The target is a YbaY family lipoprotein from Variovorax.

Target sequence: MTGTVAYRERIALDPAAEVVVQLLDVSRMDAPSTVLAEQRFKADGRQPPFAYELKADAARIDPRMRYAVSARISRGEQLLFINDTQYSVLTQGNGTSANLVLVRVTQSPR

Starting nanobody, numbered sequentially along the chain: QVQLVESGGGLVQAGGSLRLSCAASGSISDYEEAGWYRQAPGKQRELVAAIYNGGLLYYADSVKGRFTLSRDNAKNTVYLQMNSLKPEDTAVYYCNVGGWGGYWGQGTQVTVSS

Computed backbone of the complex, before any changes:
């Protein structure tokens, strides 16, 4: 499982910002999604797109199930970017890569 | 273990309002995210509104100014006030804590007729 994480805003990330990418089993609606794989890395002076690789045991992938990739970017406890849509992968006619475009979490109450 | 129970969905005419409620069996303040997602037929699930640690709020562009997310910590409940509803708001709405990898409710149907 490979791909990129990006956003459309022209914003440089603090090197300490953390990118977290997860491969999820999203088949069940009545229980938490299962995390099959995860990669965490610091921006470390890099800018989008950030390449990622999720390693999951192919024997654990059931063709009847649904899988998705999710990502978020944080700086310390401050959440900066999230994916606002599901990025389906692996099964149901989907490929083995996803290029996520995240949205900025910027709102405060007005 | 958190169990989420949605209520407040239904059929409403365009321009109408609905208030969705989500009662949690566990503390929703323990999670970085609490909010609502939706999935229309033939479409992927999308984030509608969420509250994050530190009081940050997110609203999808398609609902800004019409939907208001609120939280009642004493009742351990999250609300979504939906005003000026449009047919494109028709979907199953899911309460969520913890984001894409977190806990989901069973969903409540919202149908907006023209």
């Amino acid at each position: 499982m490979t791909g990129t994480v990006a956003y459309r805003e022209r914003i440089a990330l603090d090197p300490a910002a953390e990118v977290v990418v997860q491969l999820l089993d999203v088949s069940r609606m009545d229980a938490p999604s299962t995390v099959l794989a995860e990669q965490r890395f610091k921006a470390d002076g890099r800018q989008p797109p950030f390449a990622y690789e999720l390693k999951a045991d192919a024997a654990r992938i059931d063709p009847r199930m649904r899988y998705a990739v999710s990502a978020r970017i944080s700086r310390g406890e401050q959440l900066l970017f999230i994916n606002d849509t599901q990025y389906s992968v692996l099964t149901q006619g989907n490929g083995t890569s996803a290029n996520l475009v995240l949205v900025r979490v910027t709102q405060s109450p007005r | 273990q958190v169990q989420l129970v949605e209520s407040g969905g239904g059929l409403v005419q365009a321009g109408g309002s609905l208030r969705l409620s989500c009662a949690a069996s566990g503390s929703i303040s323990d999670y970085e995210e609490a909010g609502w997602y939706r999935q229309a037929p033939g479409k992927q699930r999308e984030l509608v509104a969420a509250i994050y640690n530190g009081g940050l709020l997110y609203y999808a562009d398609s609902v800004k100014g019409r939907f208001t997310l609120s939280r009642d910590n004493a009742k351990n409940t999250v609300y979504l006030q939906m005003n000026s509803l449009k047919p494109e708001d028709t979907a199953v709405y899911y309460c969520n804590v913890g984001g894409w990898g977190g806990y989901w409710g069973q969903g409540t149907q919202v149908t907006v007729s023209s």

Every structure and binding outcome described here was computed rather than measured.

## Mutant 1: G102K+Y103W

Both edits fell in the nanobody's CDR3, where Gly102 grazed the target's Ala31, Pro32 and Ser33, and Tyr103 rested against its Pro32. The bottom line was much poorer predicted binding. No reliable pose emerged, perhaps because two larger side chains crowded that target loop. The starting design remained the template, the best design so far and the base for the next edits.

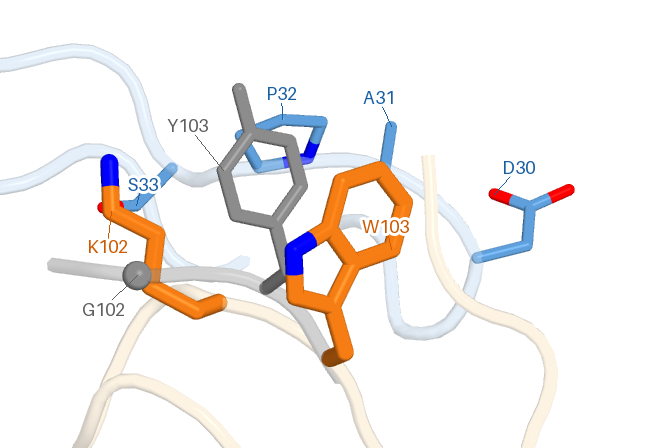
G102K+Y103W beside target residues Asp30 to Ser33, with old side chains in gray, new ones in orange and target residues in blue. Each close-up shows one of several predicted models, with close polar atoms joined by dashes; the discussion ignores those that don't recur across predictions.

## Mutant 2: A34L+G54K

Neither Ala34 in CDR1 nor Gly54 in CDR2 had a steady contact with the target. Computed against the template, the outcome was positive for binding. Leu34 still made no lasting contact, but Lys54 lay against the target's Glu77 and formed a salt bridge with it. That charge pair is the likelier explanation, although the edits were not tested apart. Both were carried forward.

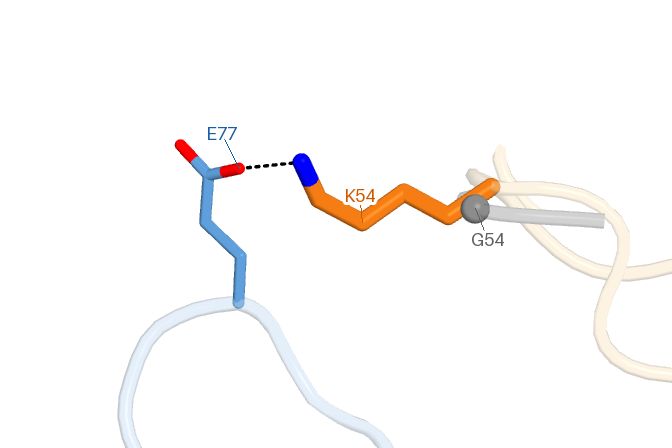
G54K and the target's Glu77.

## Mutant 3: Y52L+L57D

In CDR2, Tyr52 covered the target's hydrophobic Leu79, Ile82 and Val105, while Leu57 leaned on its Ser108. As a result of the two edits, predicted affinity increased. Leu52 kept Leu79 and Val105 but let go of Ile82, Asp57 only brushed the target's Thr106, and the binder's Tyr58 lost its hydrogen bond to the target's Asp84. These contacts do not explain the gain. Both edits joined the template.

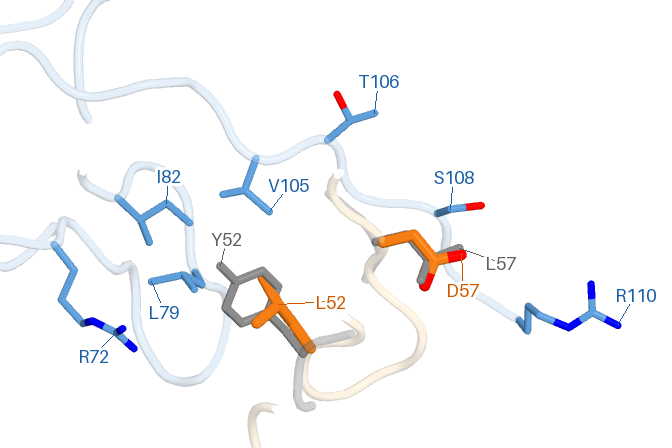
Y52L+L57D with the target's Leu79, Ile82, Val105, Thr106 and Ser108.

## Mutant 4: L56W+W100G

Leu56 in CDR2 lay along the target's Val105, Thr106 and Gln107. Trp100 in CDR3 nestled against the target's Ser70 and its Asn83 to Gln86 loop, donating a hydrogen bond to the Asn83 backbone. Binding was predicted to be far poorer, and the nanobody could not be placed with confidence. Glycine offers nothing to replace the broad indole ring, a plausible cause, though added bulk at 56 may also have hurt. The template stood.

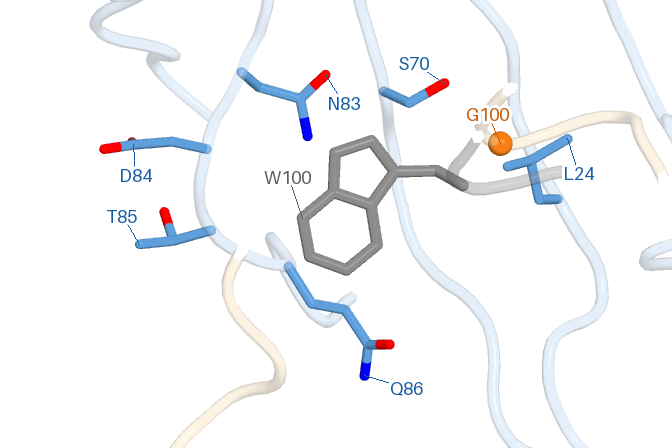
W100G among the target's Ser70 and Asn83 to Gln86.

## Mutant 5: G55R+W100Y

Gly55 in CDR2 just reached the target's Ser108, and Trp100 sat against Ser70 and the Asn83 loop. Compared with the template, the computed outcome was strongly negative for binding, with no dependable pose. Tyrosine is aromatic, but its smaller ring and differently placed donor may not reproduce tryptophan's fit. Arg55 could also have strained CDR2. Neither edit was kept.

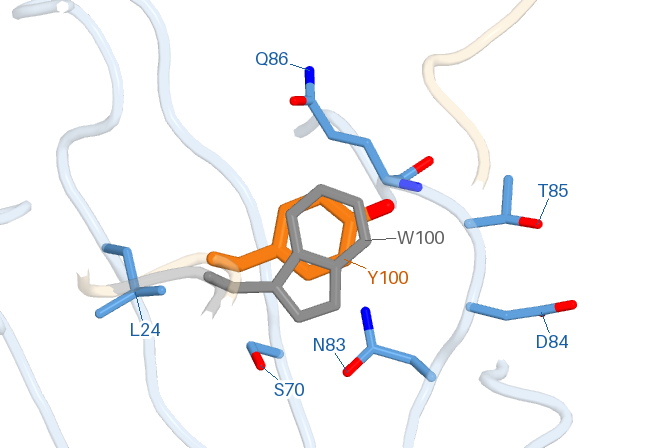
W100Y with the target's Ser70 and Asn83 to Gln86.

## Mutant 6: D57L+Y58N

These CDR2 edits returned Asp57, which skimmed the target's Thr106, to leucine and replaced Tyr58, which rested on the target's Val103. With the pair in place, predicted affinity rose.

The Leu57 backbone now hydrogen-bonded to Thr106. Asn58 settled against the target's Val105 and Thr106, bonding to both the backbone and side chain of the threonine. Nearby, the binder's Asn53 gained hydrogen bonds to the target backbone at Leu79 and Thr106, and its Leu56 traded Val105 for Ser108. A compact amide in place of a bulky ring probably let CDR2 close into this polar network, though the two edits share the credit. This became the template.

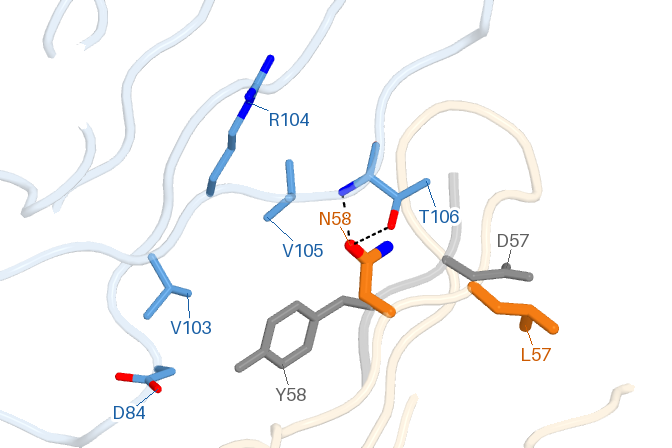
D57L+Y58N beside the target's Val103 to Thr106.

## Mutant 7: N53A+Y103L

Asn53 in CDR2 touched the target's Leu79 and linked its backbone to that of Thr106 through hydrogen bonds. Tyr103 in CDR3 lay on the target's Pro32. The bottom line was poorer predicted binding. Leu103 spread across the target's Asp30, Ala31 and Pro32, but Ala53 had no steady partner, and framework Gln44 lost a hydrogen bond to the target's Gln86. Removing the bridging amide probably cost more than leucine could recover. The edits were dropped.

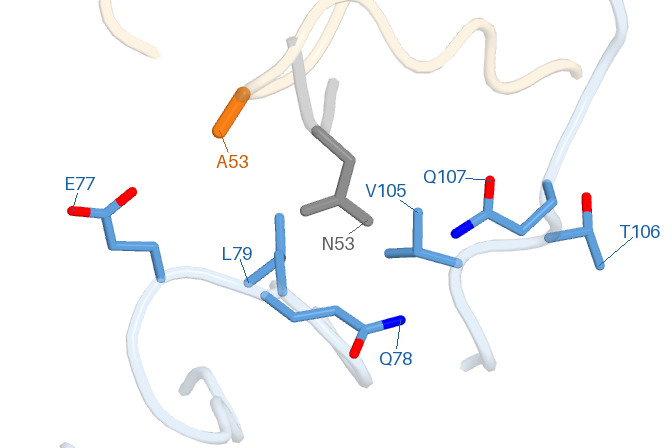
N53A between the target's Glu77 to Leu79 and Val105 to Gln107.

## Mutant 8: G55V+W100R

The binder's Gly55 now had no steady target contact. Its Trp100 held Ser70 and the Asn83 loop, and also made a backbone hydrogen bond to the target's Ser33. Against the template, the calculation came out heavily negative for binding and gave no trustworthy pose. Flexible, charged arginine is probably a poor substitute for a rigid ring, and branched valine may resist a turn that glycine allows. The template was unchanged.

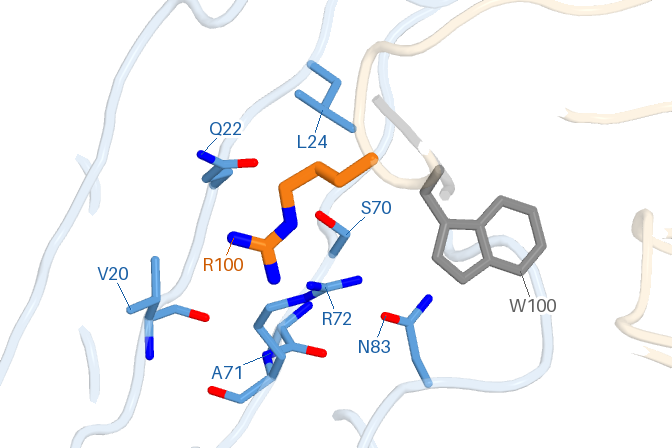
W100R laid onto the template's pose, near the target's Leu24, Ser70, Arg72 and Asn83.

## Mutant 9: G101T+G102F

The two CDR3 glycines lightly touched the target, Gly101 at Leu24, Pro32 and Ser33, and Gly102 at Ala31 to Ser33. As a result of these edits, predicted affinity fell sharply, and no clear binding mode remained. Light contact need not mean spare room: the glycines may give the loop the flexibility and close approach needed to seat Trp100. Both edits were discarded.

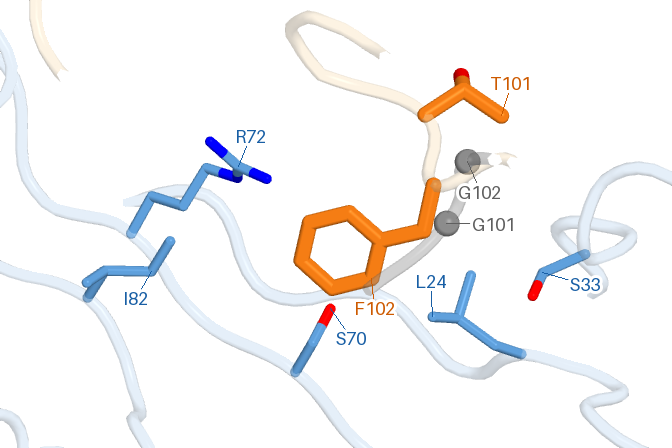
G101T+G102F with the target's Leu24, Ser33, Ser70, Arg72 and Ile82.

## Mutant 10: E33V+L52Y

Glu33 in CDR1 formed a salt bridge with the target's Arg72, while Leu52 in CDR2 sat on its Leu79 and Val105. On balance, binding was predicted to be poorer. Tyr52 regained the target's Ile82, but Val33 merely grazed Leu79 and Ile82 and could not pair with arginine. The binder also lost its Lys54 salt bridge and the bonds from Asn53 and Leu57 to the target's Thr106. These losses seem to have outweighed new contacts elsewhere, so the template stayed.

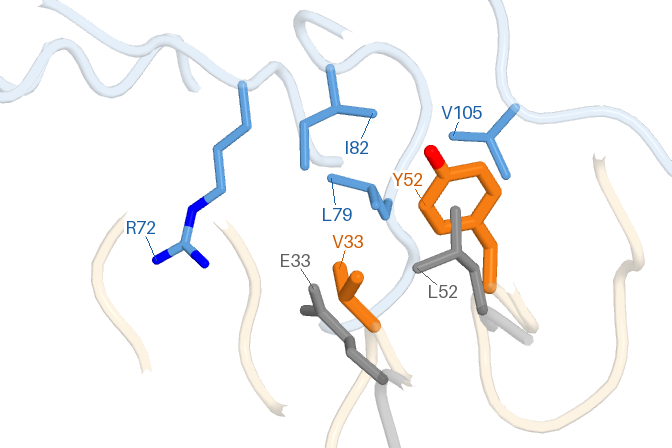
E33V+L52Y with the target's Arg72, Leu79, Ile82 and Val105.

## Mutant 11: L52D+L56I

Both CDR2 leucines lay against the target, Leu52 on Leu79 and Val105, and Leu56 along Thr106 to Ser108. Computed against the template, the outcome was very negative for binding, and the pose was uncertain. Pressing a carboxylate onto a hydrophobic patch would be costly, which makes Asp52 a natural suspect, though Ile56 may have contributed. Neither edit went forward.

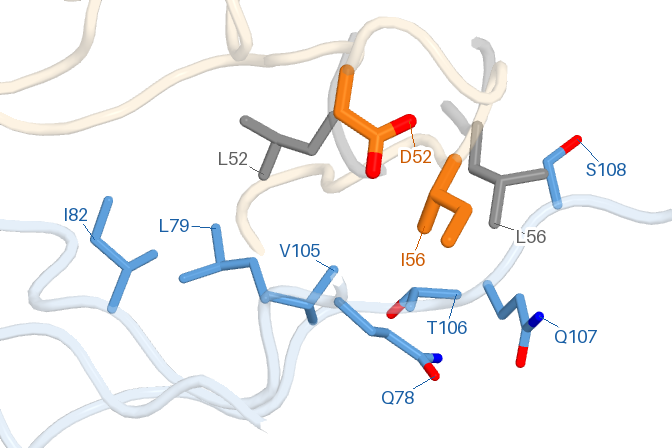
L52D+L56I near the target's Leu79 and Val105 to Ser108.

## Mutant 12: W100N+G101S

In CDR3, Trp100 spanned the target's Ser70 and Asn83 loop, while Gly101 brushed its Leu24, Pro32 and Ser33. After these edits, expected affinity dropped steeply, with no convincing pose. Asparagine can donate a hydrogen bond as tryptophan does, but has much less surface, so a donor alone may not suffice. Serine may also have restricted the loop. The template was retained.

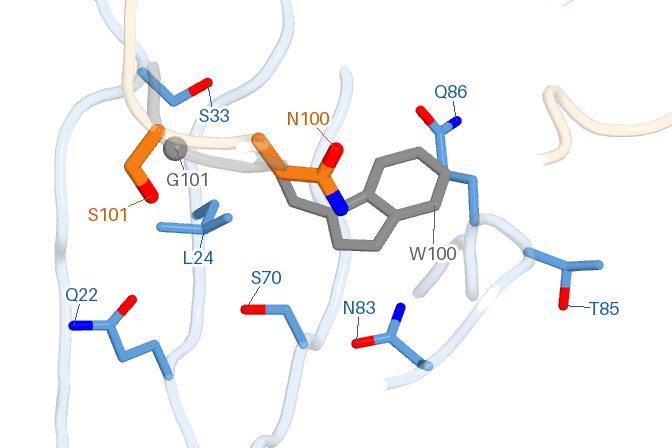
W100N+G101S laid onto the template's pose, with the target's Leu24, Ser33, Ser70, Asn83 and Gln86.

## Mutant 13: L52I+Y103H

The binder's Leu52 contacted the target's Leu79 and Val105, and its Tyr103 contacted Pro32. The net result was poorer predicted binding. Ile52 and His103 kept those same partners, and the binder gained backbone hydrogen bonds to the target's Ser33 and Asp30. However, its Glu33 and Lys54 salt bridges disappeared, along with the bond from its Asn53 to the target's Thr106. Small changes in shape may have shifted the wider interface. The edits were set aside.

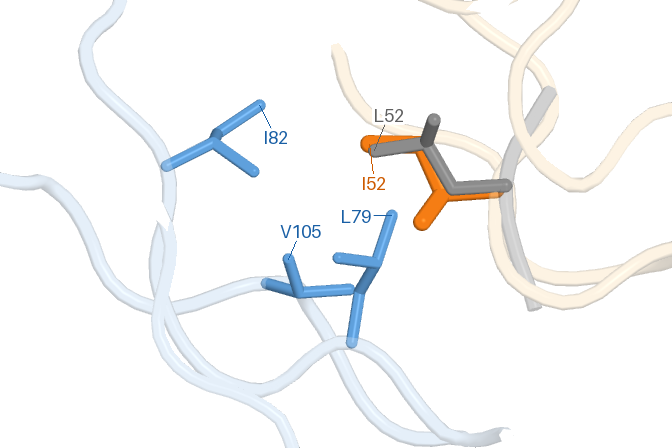
L52I with the target's Leu79, Ile82 and Val105.

## Mutant 14: N53F+Y103D

The binder's Asn53 bridged the target backbone at Leu79 and Thr106, and its Tyr103 covered Pro32. Relative to the template, the modelled outcome was strongly negative for binding, and no pose was credible. Phenylalanine is bulky and lacks the amide's hydrogen bonds, while aspartate offers proline little nonpolar surface. Either could explain the loss, and neither was kept.

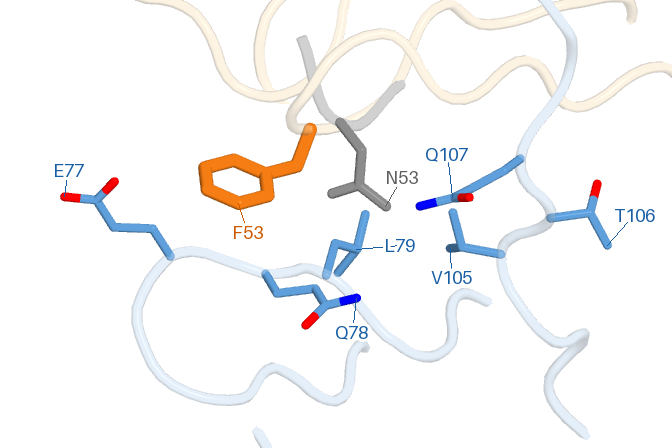
N53F between the target's Glu77 to Leu79 and Val105 to Gln107.

## Mutant 15: L52N+L56I

This mutant again replaced the CDR2 leucines, Leu52 on the target's Leu79 and Val105, and Leu56 along Thr106 to Ser108. As a result, predicted affinity decreased greatly and the placement became unreliable. Neutral asparagine fared like aspartate, suggesting that position 52 needs hydrophobic surface. Both mutants also carried L56I, however, so that edit could be responsible instead. The template held.

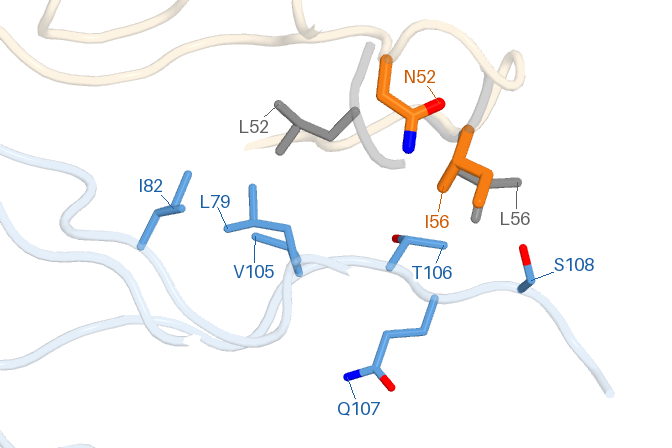
L52N+L56I laid onto the template's pose, by the target's Leu79, Ile82 and Val105 to Ser108.

## Mutant 16: W100Q+G101Y

The binder's Trp100 lay against the target's Ser70 and Asn83 loop, with Gly101 skimming Leu24, Pro32 and Ser33. The bottom line was far poorer predicted binding, without a well-defined pose. An aromatic ring one position along apparently could not stand in for tryptophan, and may itself have crowded the site. These edits were left behind.

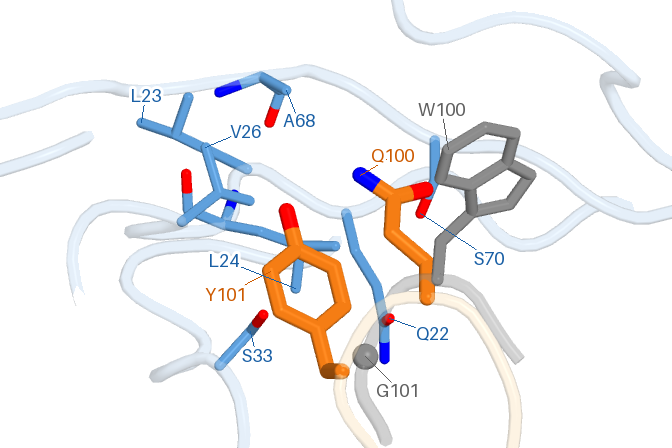
W100Q+G101Y laid onto the template's pose, near the target's Gln22, Leu24, Ser33 and Ser70.

## Mutant 17: N58A+G101A

Asn58 in CDR2 touched the target's Val105 and hydrogen-bonded to Thr106, while Gly101 in CDR3 grazed Leu24, Pro32 and Ser33. Computed against the template, the outcome was sharply negative for binding.

Ala101 did find contacts, touching the target's Leu24 and pairing backbones with Ser33. Ala58 had no steady contact, and the binder's Asn53 and Leu57 also lost their bonds to Thr106. This suggests that Asn58 organizes the CDR2 network, although a cost from Ala101 cannot be excluded. The template remained.

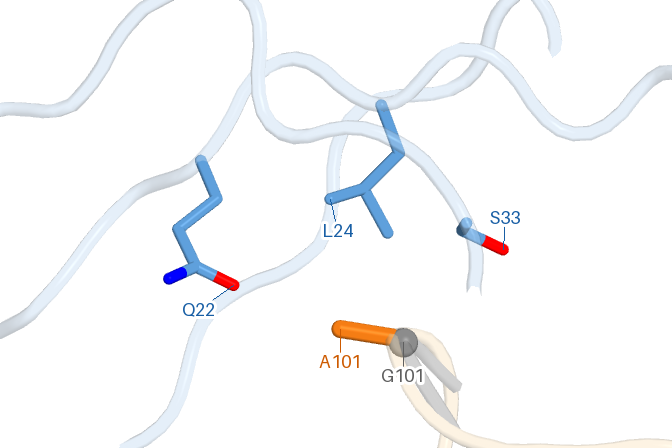
G101A with the target's Gln22, Leu24 and Ser33.

## Mutant 18: N53D+G101Y

The binder's Asn53 bonded to the target backbone at Leu79 and Thr106, and its Gly101 passed close to Leu24, Pro32 and Ser33. With both replaced, predicted affinity fell a long way, leaving no reliable pose. Aspartate resembles asparagine in shape but cannot donate to backbone carbonyls, and it would put a negative charge near the target's Glu77. Tyr101 is an equally plausible cause. Neither edit was adopted.

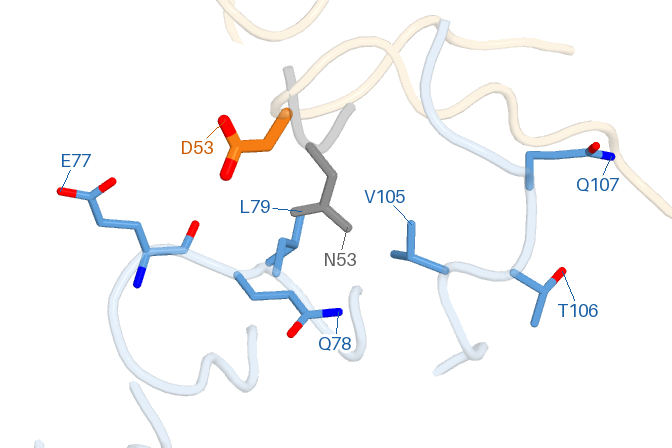
N53D near the target's Glu77, Leu79 and Thr106.

## Mutant 19: E33M+N53S

Glu33 in CDR1 paired with the target's Arg72, and Asn53 in CDR2 tied together its Leu79 and Thr106. The prediction was much poorer binding, and the complex could not be modelled with confidence. Methionine cannot form the salt bridge, and serine is probably too short to span both backbone sites. The template was kept.

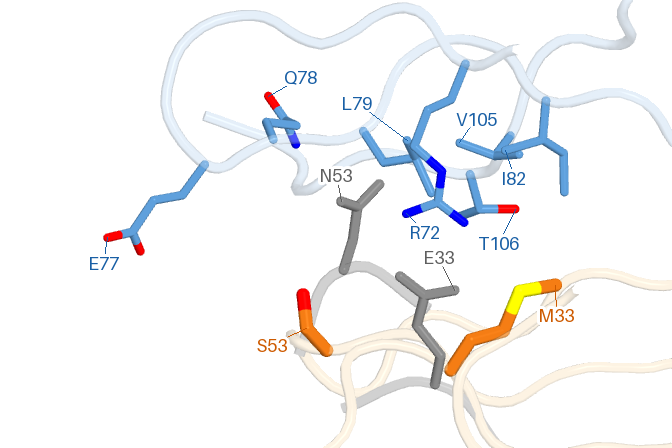
E33M+N53S laid onto the template's pose, with the target's Arg72, Leu79 and Thr106.

## What the target wants

The best design was mutant 6, with a confidently modelled interface and far better predicted binding than the start. It carried A34L+Y52L+G54K+Y58N, with position 57 back at leucine.

Final sequence: QVQLVESGGGLVQAGGSLRLSCAASGSISDYEELGWYRQAPGKQRELVAAILNKGLLNYADSVKGRFTLSRDNAKNTVYLQMNSLKPEDTAVYYCNVGGWGGYWGQGTQVTVSS

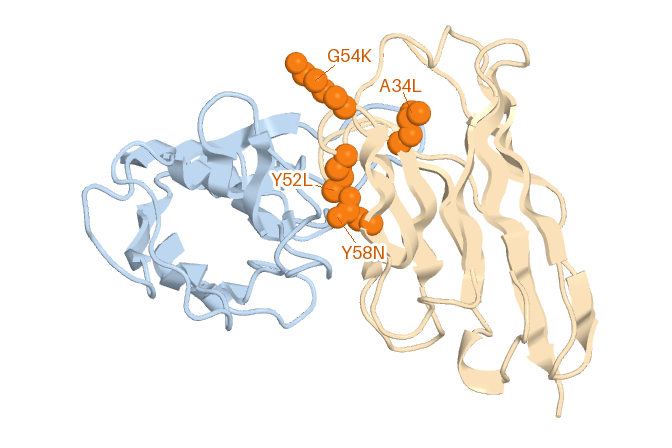
The final complex, with the target in pale blue, the binder in pale orange and side chains that differ from the start as orange spheres.

Since edits came in pairs, preferences at single positions are inferences. In CDR3, the predictions favor Trp100 against the target's Ser70 and Asn83 loop, followed by two glycines, with Tyr103 on the target's Pro32. In CDR2, they favor leucine at 52 over the target's Leu79 and Val105, leucine at 56 along Thr106 to Ser108, and amides at 53 and 58, which join the Leu57 backbone in bonding to the target's Thr106.

They also favor complementary charges, with the binder's Glu33 facing Arg72 and its Lys54 facing Glu77. The unedited framework adds backbone pairing from Arg45 and Leu47 to the target's Gln86 and Asp84, while Arg45, Tyr94 and Trp104 surround the target's Met29.

The predictions argue against replacing the binder's Trp100 or either asparagine, adding side chains at 55, 101 or 102, putting small polar residues at 52, or giving up the salt bridges for extra hydrophobic contact.